A nanobody against an MD-2-related lipid-recognition protein

The surface covered by this nanobody was a largely hydrophobic patch of beta strands and an adjoining loop on an MD-2-related lipid-recognition domain-containing protein from Alosa. All structures and binding effects described here were predicted by computation, and none was measured.

Target sequence: MELSFLSLTLFFFTTMAEGVHWPEHVVCSSPHFQLSYASCDPFQDVGFTLNPCTDLHVQSEFNSTISLLLQHSIEELYLSLDLLHGDQKLLHYDEYLCLHHLPRFPFCGRKKGELINHDWPLKIKSIPFKGLFNIWIQLLNQDGYQIACANVTLIHD

Starting nanobody sequence: QVQLQESGGGLVQAGGSLRLSCAASGIILLIAGVAWYRQTPGKQRERIAIIDIGGGTDYVDSVKGRFTISRDDAKNTMYLQMNSLIPEDTAVYYCNLELDFLVFDKTFWGRGTQVTVSS

Modelled complex:
């Protein structure tokens, strides 16, 4: 039994264990502000843009665009979010975005197979802590099915 | 889920002292402004002490010199030290967080703890 065969077997399993990974998309790279994301949804990538691309001390109001294909209907839609700085979790935040009787957004109530392409005004305030932040975002529907998953990386210098 | 839990309230004689605590979960206090409010029956809730995110403190005149707000980031807990208590300090005391961080603009409240100062 050759050592090179065992090494090739370990390499193959290691490569397979890394699995499916959507590419990281750079959304903004300015001198003191960088924003990127990657989908953690096993079934789709997600589209996200941010305009303008400037440092946070220059302005705090942005226009974003989100694009995704609905794998399930969204009569109800629930946001779950974790904010991290390095390895430290700073915030866990839950919010409902769509309720059956109180649709907060135009995309509430859309069905499986519909494309969501929606503009979001965002206010991103300058923060007192510098460095790397990760934002883990998950959207779930009324049946507990995942609608979207994203890991957002924010660098503020 | 962000949750705030007050403790340390109770009955105390005038001239006495109490220390209120507010433990936070689901958020690190360091990223938020922290405050204490109080409310007497029939009146609006009044902010009496605050630590802003930069660490600056402020107090209403009726408690200056007697009350001290502080926080312990290692314990994720804020405090209100209340000295030289008078019957007019009788109220329900609430801890409050104001999160103004990145895309977040949220306010969180504790359930309140009763403080009663007997003459």
């Amino acid at each position: 039994m050759e050592l090179s065969f065992l090494s090739l077997t370990l390499f193959f399993f290691t490569t397979m264990a890394e699995g499916v990974h959507w590419p990281e998309h750079v959304v903004c790279s300015s001198p003191h502000f960088q924003l990127s994301y990657a989908s953690c949804d096993p079934f789709q990538d997600v589209g996200f843009t941010l305009n303008p691309c400037t440092d946070l001390h220059v302005q705090s109001e942005f226009n974003s665009t989100i694009s995704l294909l609905l794998q399930h209907s969204i009569e109800e839609l629930y946001l779950s979010l974790d904010l991290l700085h390095g390895d430290q979790k700073l915030l866990h935040y839950d919010e409902y975005l769509c309720l059956h009787h109180l649709p907060r957004f135009p995309f509430c109530g859309r069905k499986k197979g519909e494309l969501i392409n929606h503009d979001w005004p965002l206010k991103i305030k300058s923060i007192p802590f510098k460095g790397l932040f990760n934002i883990w975002i998950q959207l779930l529907n009324q049946d507990g099915y995942q609608i979207a998953c994203a890991n957002v990386t924010l660098i503020h210098d | 889920q962000v949750q705030l839990q007050e403790s340390g309230g109770g009955l105390v004689q005038a001239g006495g002292s109490l220390r209120l605590s507010c433990a936070a979960s689901g958020i690190i206090l360091l990223i938020a402004g922290v405050a204490w409010y109080r409310q007497t029956p029939g009146k609006q809730r009044e902010r009496i002490a605050i630590i802003d995110i930069g660490g600056g403190t402020d107090y209403v005149d009726s408690v200056k010199g007697r009350f001290t707000i502080s926080r312990d980031d290692a314990k994720n807990t804020m405090y209100l030290q209340m000295n030289s208590l008078i019957p007019e300090d009788t109220a329900v005391y609430y801890c409050n967080l104001e999160l103004d961080f990145l895309v977040f603009d949220k306010t969180f409240w504790g359930r309140g703890t009763q403080v009663t100062v007997s003459s």

Residues are numbered sequentially along each chain, without an antibody numbering scheme. In the starting model, the binder's CDR1 formed backbone hydrogen bonds with target Leu90 and His92, while CDR3 lay against the strands and the loop around target Ile127. Each trial mutated the best binder so far, called the parent sequence, and was compared with it.

Trial 1. G26A/F101L/V103L/F104M altered both loops. Binder Gly26 had shared a backbone hydrogen bond with target His92, and binder Phe101 had rested against target Leu83, Leu90, Ile127, Phe129 and Phe133. Binder Val103 had touched target Ile124, and binder Phe104 target Leu81 and Leu91. The variant ranked far lower and was dropped. It could not be placed reliably on the target. Removing two aromatic rings may have cost hydrophobic contact, but no single mutation could be blamed.

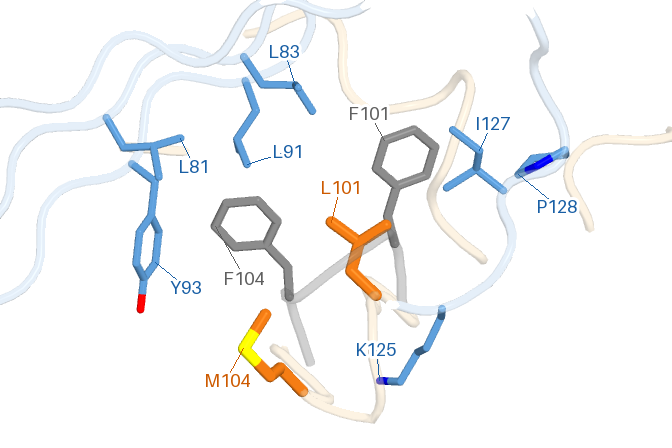
F104M and F101L are laid onto the parent's pose near target Leu81, Leu83, Leu91 and Ile127, with old side chains gray, new ones orange and target residues blue. Throughout, dashed lines are the polar contacts of just the one model drawn; the text goes by what most predictions agree on, which may be fewer bonds.

Trial 2. F104L alone replaced the binder ring that had lain against target Leu81 and Leu91. Predicted affinity was essentially unchanged, and the parent sequence stayed. The leucine retained only the contact with target Leu81, while binder Gln1 gained a hydrogen bond to target Asp94. An aromatic ring therefore seemed dispensable at position 104.

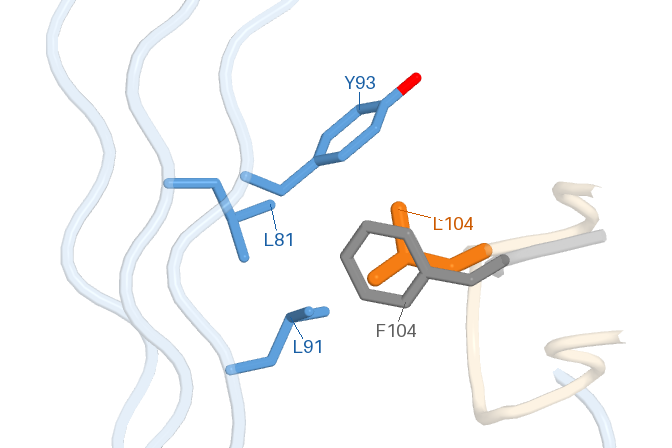
F104L is shown beside target Leu81, Leu91 and Tyr93.

Trial 3. L102F/F104L paired that mutation with a larger residue at position 102. Binder Leu102 had touched target Ile127 and Leu154 and formed a backbone hydrogen bond with target Lys125. Predicted affinity increased, and both mutations entered the parent sequence. Binder Phe102 reached target Phe33, Leu35, Ile124 and Leu154, with backbone bonds to Lys125 and Ser126. Binder Leu104 touched target Leu81, binder Val103 gained target Leu122, and binder Asp105 formed a salt bridge with target Lys125. Since F104L alone had been neutral, the gain probably came from the new ring filling a hydrophobic pocket more fully.

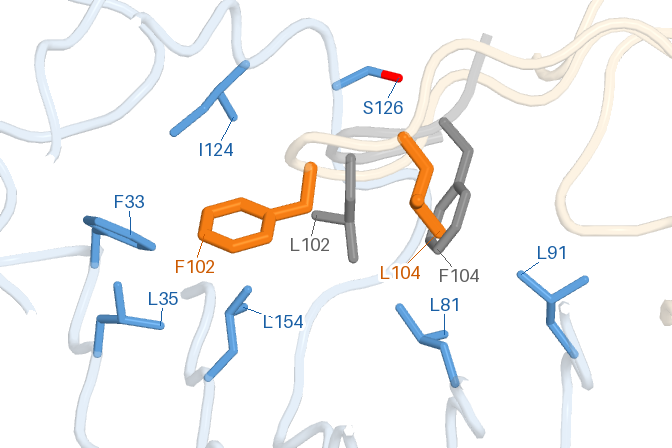
L102F/F104L is shown among target Phe33, Leu35, Leu81, Ile124 and Leu154.

Trial 4. D100Q/V103K removed a negative charge from CDR3 and added a positive one. Binder Asp100 had contacted target Lys125 and made a backbone hydrogen bond to Ser126, while binder Val103 had touched target Leu122. The modelled interface deteriorated sharply, and neither mutation was kept. Binder Gln100 only grazed target Lys125 and Ile127, and binder Lys103 lay against target Lys123, their backbones hydrogen-bonded. Despite some new contacts elsewhere, binder Gly26 lost its bond to target His92, and binder Phe101 left target Leu83 and Pro128. A lysine amid hydrophobic and positively charged neighbors may have shifted the pose, although its effect was not isolated.

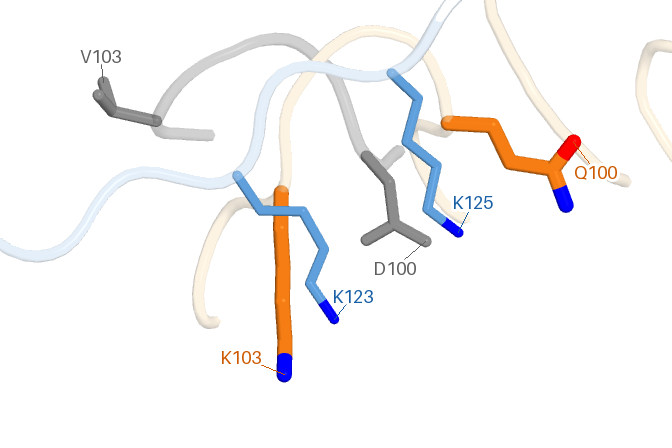
D100Q/V103K is shown near target Lys123 and Lys125, with the old binder laid onto the new pose.

Trial 5. I28M changed a CDR1 residue that had met target Leu90 through both packing and a backbone hydrogen bond. The variant was predicted to bind better and became the parent sequence. Binder Met28 made the same contacts, so these did not explain the gain. Its unbranched, flexible side chain may simply have fitted the strand more easily.

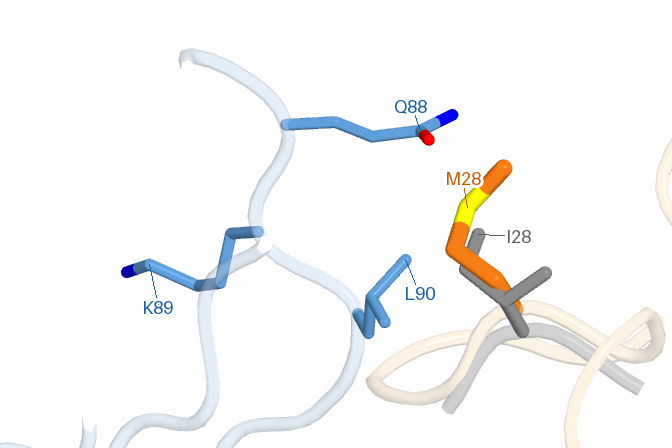
I28M is shown alongside target Gln88, Lys89 and Leu90.

Trial 6. F101Y/F102H made two neighboring rings more polar. Binder Phe101 had sat against target Leu83, Ile127, Pro128 and Phe133. In this parent's model, binder Phe102 had been surrounded by target Phe33, Leu35, Ile124, Ile135 and Leu154, with a backbone bond to Lys125. The pair ranked far lower and was discarded. No dependable pose emerged. Burying polar groups without partners carries a penalty, which may have applied to either ring or both.

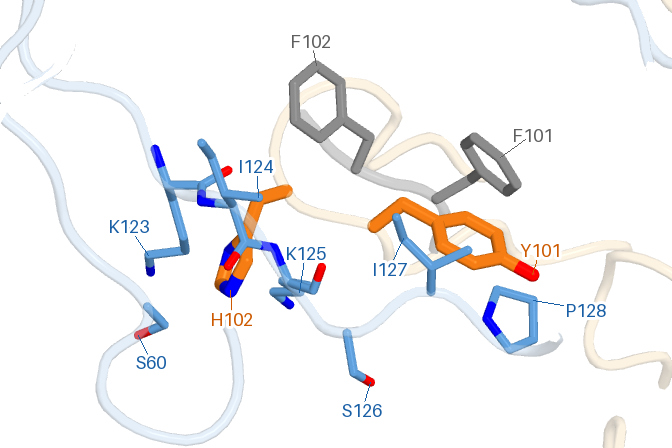
F101Y/F102H is laid onto the parent's pose near target Ser60 and the stretch from Lys123 to Pro128.

Trial 7. V103A trimmed a binder side chain that had touched target Leu122 and Ile124. The ranking hardly moved, so the parent sequence kept valine. Alanine still reached target Leu122, suggesting that the extra bulk and the contact with target Ile124 contributed little.

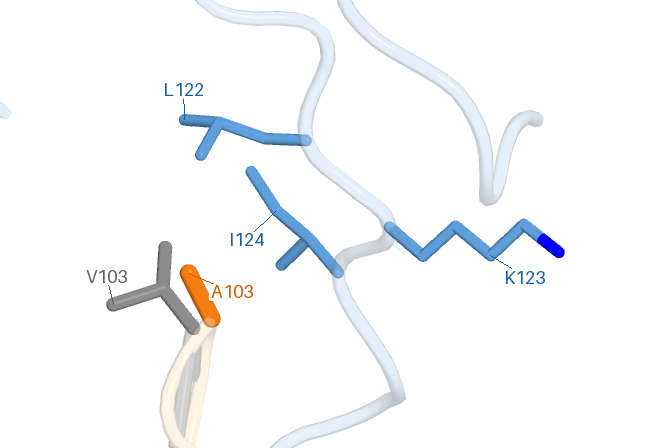
V103A is shown next to target Leu122, Lys123 and Ile124.

Trial 8. G54E added an acidic side chain in CDR2, where binder Gly54 had made no lasting contact with the target. Predicted affinity stayed about level, and the mutation was not retained. The glutamate found no steady partner either, probably because it lay outside the interface.

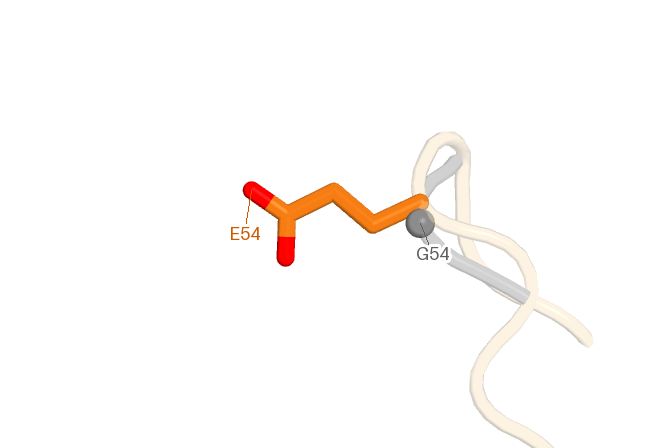
G54E is shown with no target residue near enough to be drawn.

Trial 9. I27L/I31L/F102E/L104Y changed four hydrophobic residues. Binder Ile27 had touched target Leu91, and binder Ile31 target Leu90 and Phe129. Binder Phe102 had occupied its pocket, and binder Leu104 had met target Leu81. Predicted affinity decreased steeply, leaving the parent sequence in place. The pose was too uncertain to assign contacts. A carboxylate in the nonpolar pocket was a plausible cause, though the other mutations could have contributed.

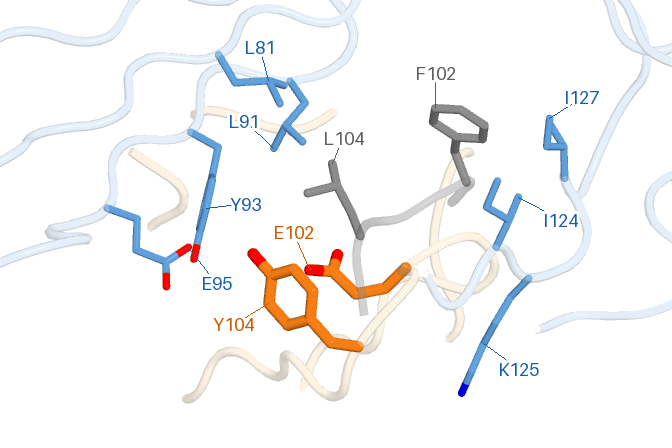
F102E and L104Y are laid onto the parent's pose near target Leu81, Tyr93, Ile124 and Ile127.

Trial 10. L30M replaced the CDR1 leucine that had leaned on target Phe129. This variant ranked about level with the parent sequence and was not adopted. Methionine made the same contact, so the two nonpolar side chains appeared interchangeable here.

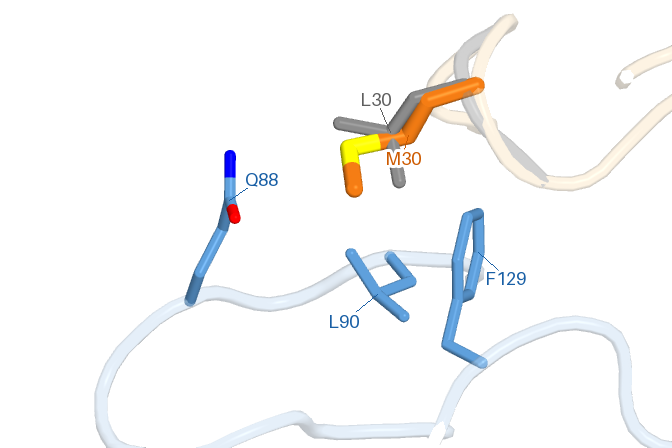
L30M is shown with target Gln88, Leu90 and Phe129.

Trial 11. D100S/F102Y shortened the binder residue that had touched target Lys125 and added a hydroxyl to the ring in the pocket. The variant was predicted to bind worse and was set aside. Binder Ser100 only brushed target Lys125 and Ile127. Binder Tyr102 kept target Ile124 and Leu154 but exchanged Phe33, Leu35 and Ile135 for Leu56, Ile127, Phe133 and His156, hydrogen-bonding to the last. Binder Phe101 also lost target Pro128. The hydroxyl may have drawn the ring toward a polar partner at the expense of its fit, but a role for D100S could not be excluded.

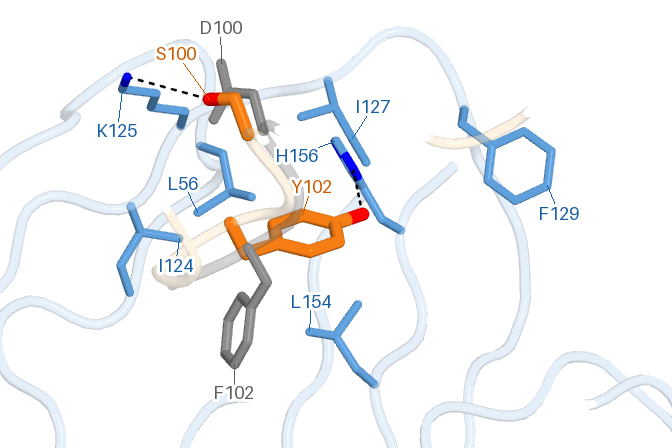
D100S/F102Y is shown among target Leu56, Ile124, Lys125, Leu154 and His156.

Trial 12. G26F/L30Y/D100R/V103A put two rings into CDR1, and reversed a charge and shortened a side chain in CDR3. Binder Gly26 had bonded to the backbone of target His92, and binder Leu30 had touched target Phe129. Binder Asp100 had met target Lys125, and binder Val103 target Leu122 and Ile124. The modelled interface improved, and all four mutations passed into the parent sequence. Binder Phe26 added packing against target His92 to the backbone bond, while binder Tyr30 kept target Phe129 and hydrogen-bonded to Gln88. Binder Arg100 and Ala103 made only glancing contacts. Binder Leu104 gained target Tyr93, and binder Asp105 lost its salt bridge. The added CDR1 contacts may have helped, but the credit could not be divided.

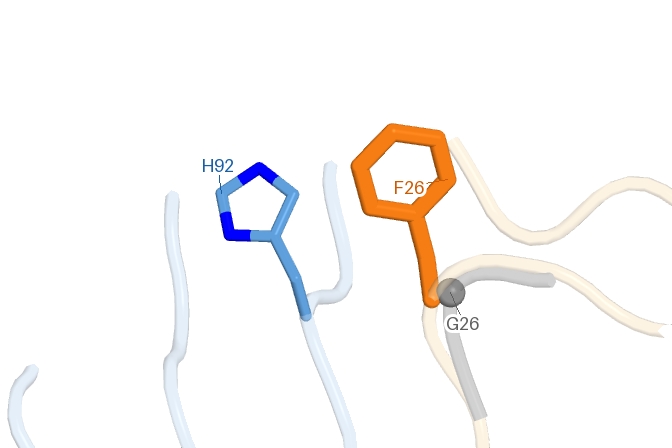
G26F is shown beside target His92.

Trial 13. I27A/I53L/L99Q/F108I involved all three CDRs. Binder Ile27 and Leu99 had both touched target Leu91, binder Ile53 target Pro128, and binder Phe108 target Tyr93. The result ranked far below the parent sequence, which was retained. Modelling gave no trustworthy placement. One possible reason was that smaller or more polar side chains left target Leu91 and Tyr93 poorly covered.

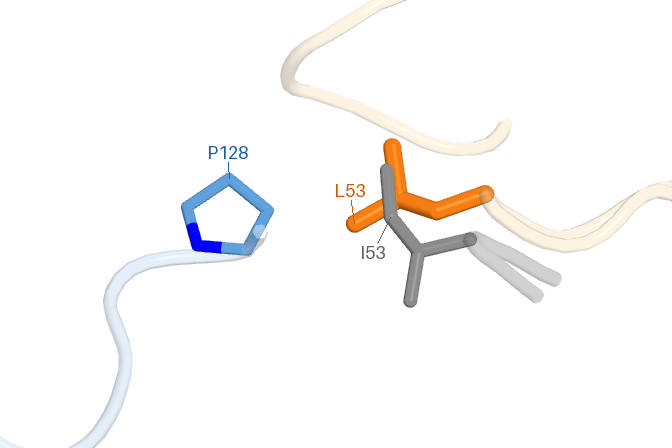
I53L is laid onto the parent's pose near target Pro128.

Trial 14. F26Y/Y30D/R100K/A103Q revisited the positions from trial 12. Binder Phe26 had engaged target His92, and binder Tyr30 target Gln88 and Phe129, while binder Arg100 and Ala103 had scarcely reached the target. A large decrease in predicted affinity ruled the set out. Binder Tyr26 preserved the contacts with target His92, but binder Asp30 lost the hydrogen bond and only skimmed target Phe129. Binder Lys100 remained peripheral, and binder Gln103 touched target Leu122 and bonded to the backbone of Lys123. Meanwhile, binder Phe102 lost target Phe33 and Leu35, and binder Leu104 lost target Leu81. The charge at position 30 or the longer polar residue at 103 may have disturbed the hydrophobic packing.

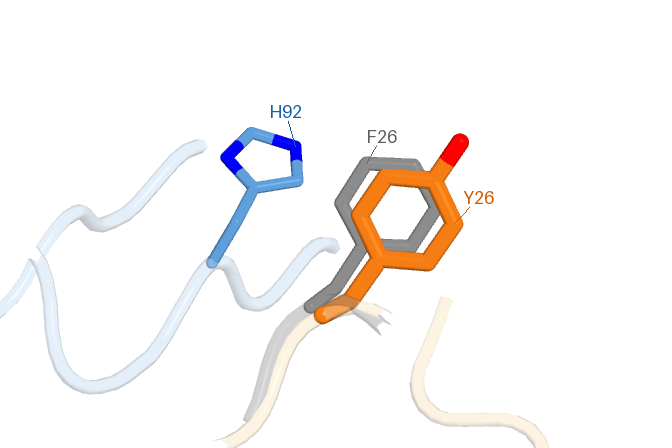
F26Y is shown next to target His92.

Trial 15. F26G/V34A removed the binder ring that had rested on target His92 and shortened binder Val34, which had no stable target contact. Predicted binding was much the same, and the parent sequence stood. Binder Gly26 kept the backbone bond to target His92, and binder Ala34 made no steady contact. Unless the mutations offset each other, the ring at position 26 was probably not the main source of the gain in trial 12.

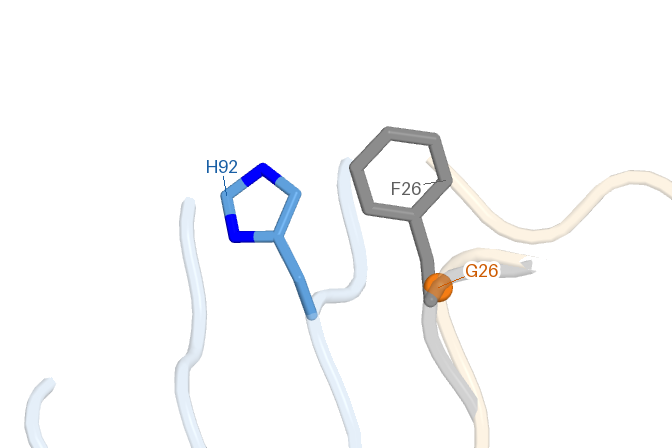
F26G is shown with target His92.

Trial 16. F26R/M28L/F101L/F108W again altered both main loops. Binder Phe26, Met28 and Phe108 had contacted target His92, Leu90 and Tyr93, respectively, and binder Phe101 had lain against target Leu83, Ile127, Pro128 and Phe133. The variant ranked lower and was not carried forward. Binder Arg26 added a hydrogen bond to target His92 and a salt bridge with Asp94, and binder Leu28 and Trp108 kept the earlier partners. However, binder Leu101 no longer reached target Pro128 or Phe133, binder Ile53 and Leu99 lost their contacts, and binder Phe102 moved away from target Phe33. The new polar bonds apparently failed to offset the altered packing, although no mutation was isolated.

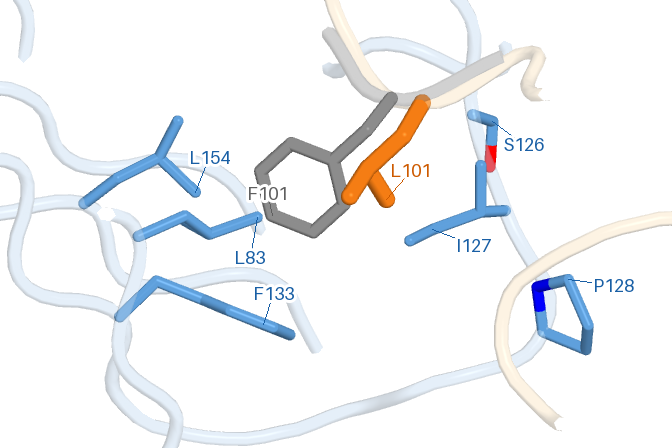
F101L is shown among target Leu83, Ile127, Pro128 and Phe133.

The best design was the one from trial 12, which carried G26F/I28M/L30Y/D100R/L102F/V103A/F104L relative to the start. It ranked far higher than the starting nanobody, and its interface was predicted with confidence.

Final nanobody sequence: QVQLQESGGGLVQAGGSLRLSCAASFIMLYIAGVAWYRQTPGKQRERIAIIDIGGGTDYVDSVKGRFTISRDDAKNTMYLQMNSLIPEDTAVYYCNLELRFFALDKTFWGRGTQVTVSS

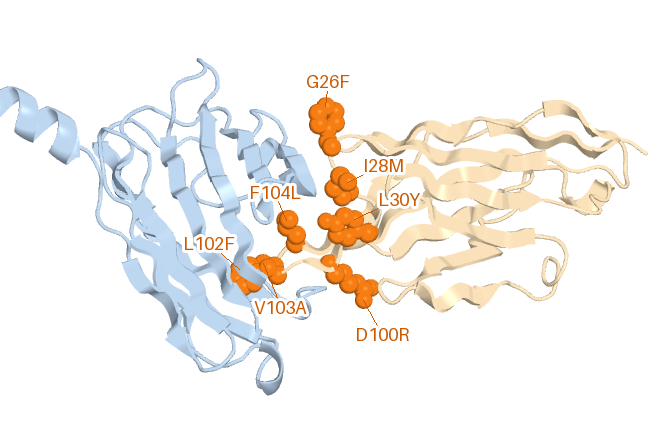
The final complex is shown with the target pale blue, the binder pale orange and the side chains that differ from the start as orange spheres.

Against this target, the predictions favored a hydrophobic CDR3 with phenylalanine at binder positions 101 and 102. The evidence was clearest for Phe102, in the pocket formed by target Phe33, Leu35, Ile124 and Leu154. Binder Phe101 covered target Leu83, Ile127, Pro128 and Phe133, and every variant that replaced it ranked lower, though always with other mutations present. Valine or alanine suited binder position 103, and leucine sufficed at 104.

Along the strand, the predictions favored backbone hydrogen bonds from binder positions 26 and 28 to target His92 and Leu90, with methionine preferred to isoleucine at 28 and no clear need for a side chain at 26. Leucine, methionine or tyrosine at binder position 30 could cover target Phe129. The best design also kept binder Ile27, Ile31, Leu99 and Phe108 over target Leu90, Leu91 and Tyr93, and binder Lys106 paired with target Glu95. The changes to avoid, all inferred from combined mutations, were polar or charged groups at binder positions 101 and 102, long polar side chains at 103, an acid at 30, and thinner hydrophobic cover over target Leu91 and Tyr93.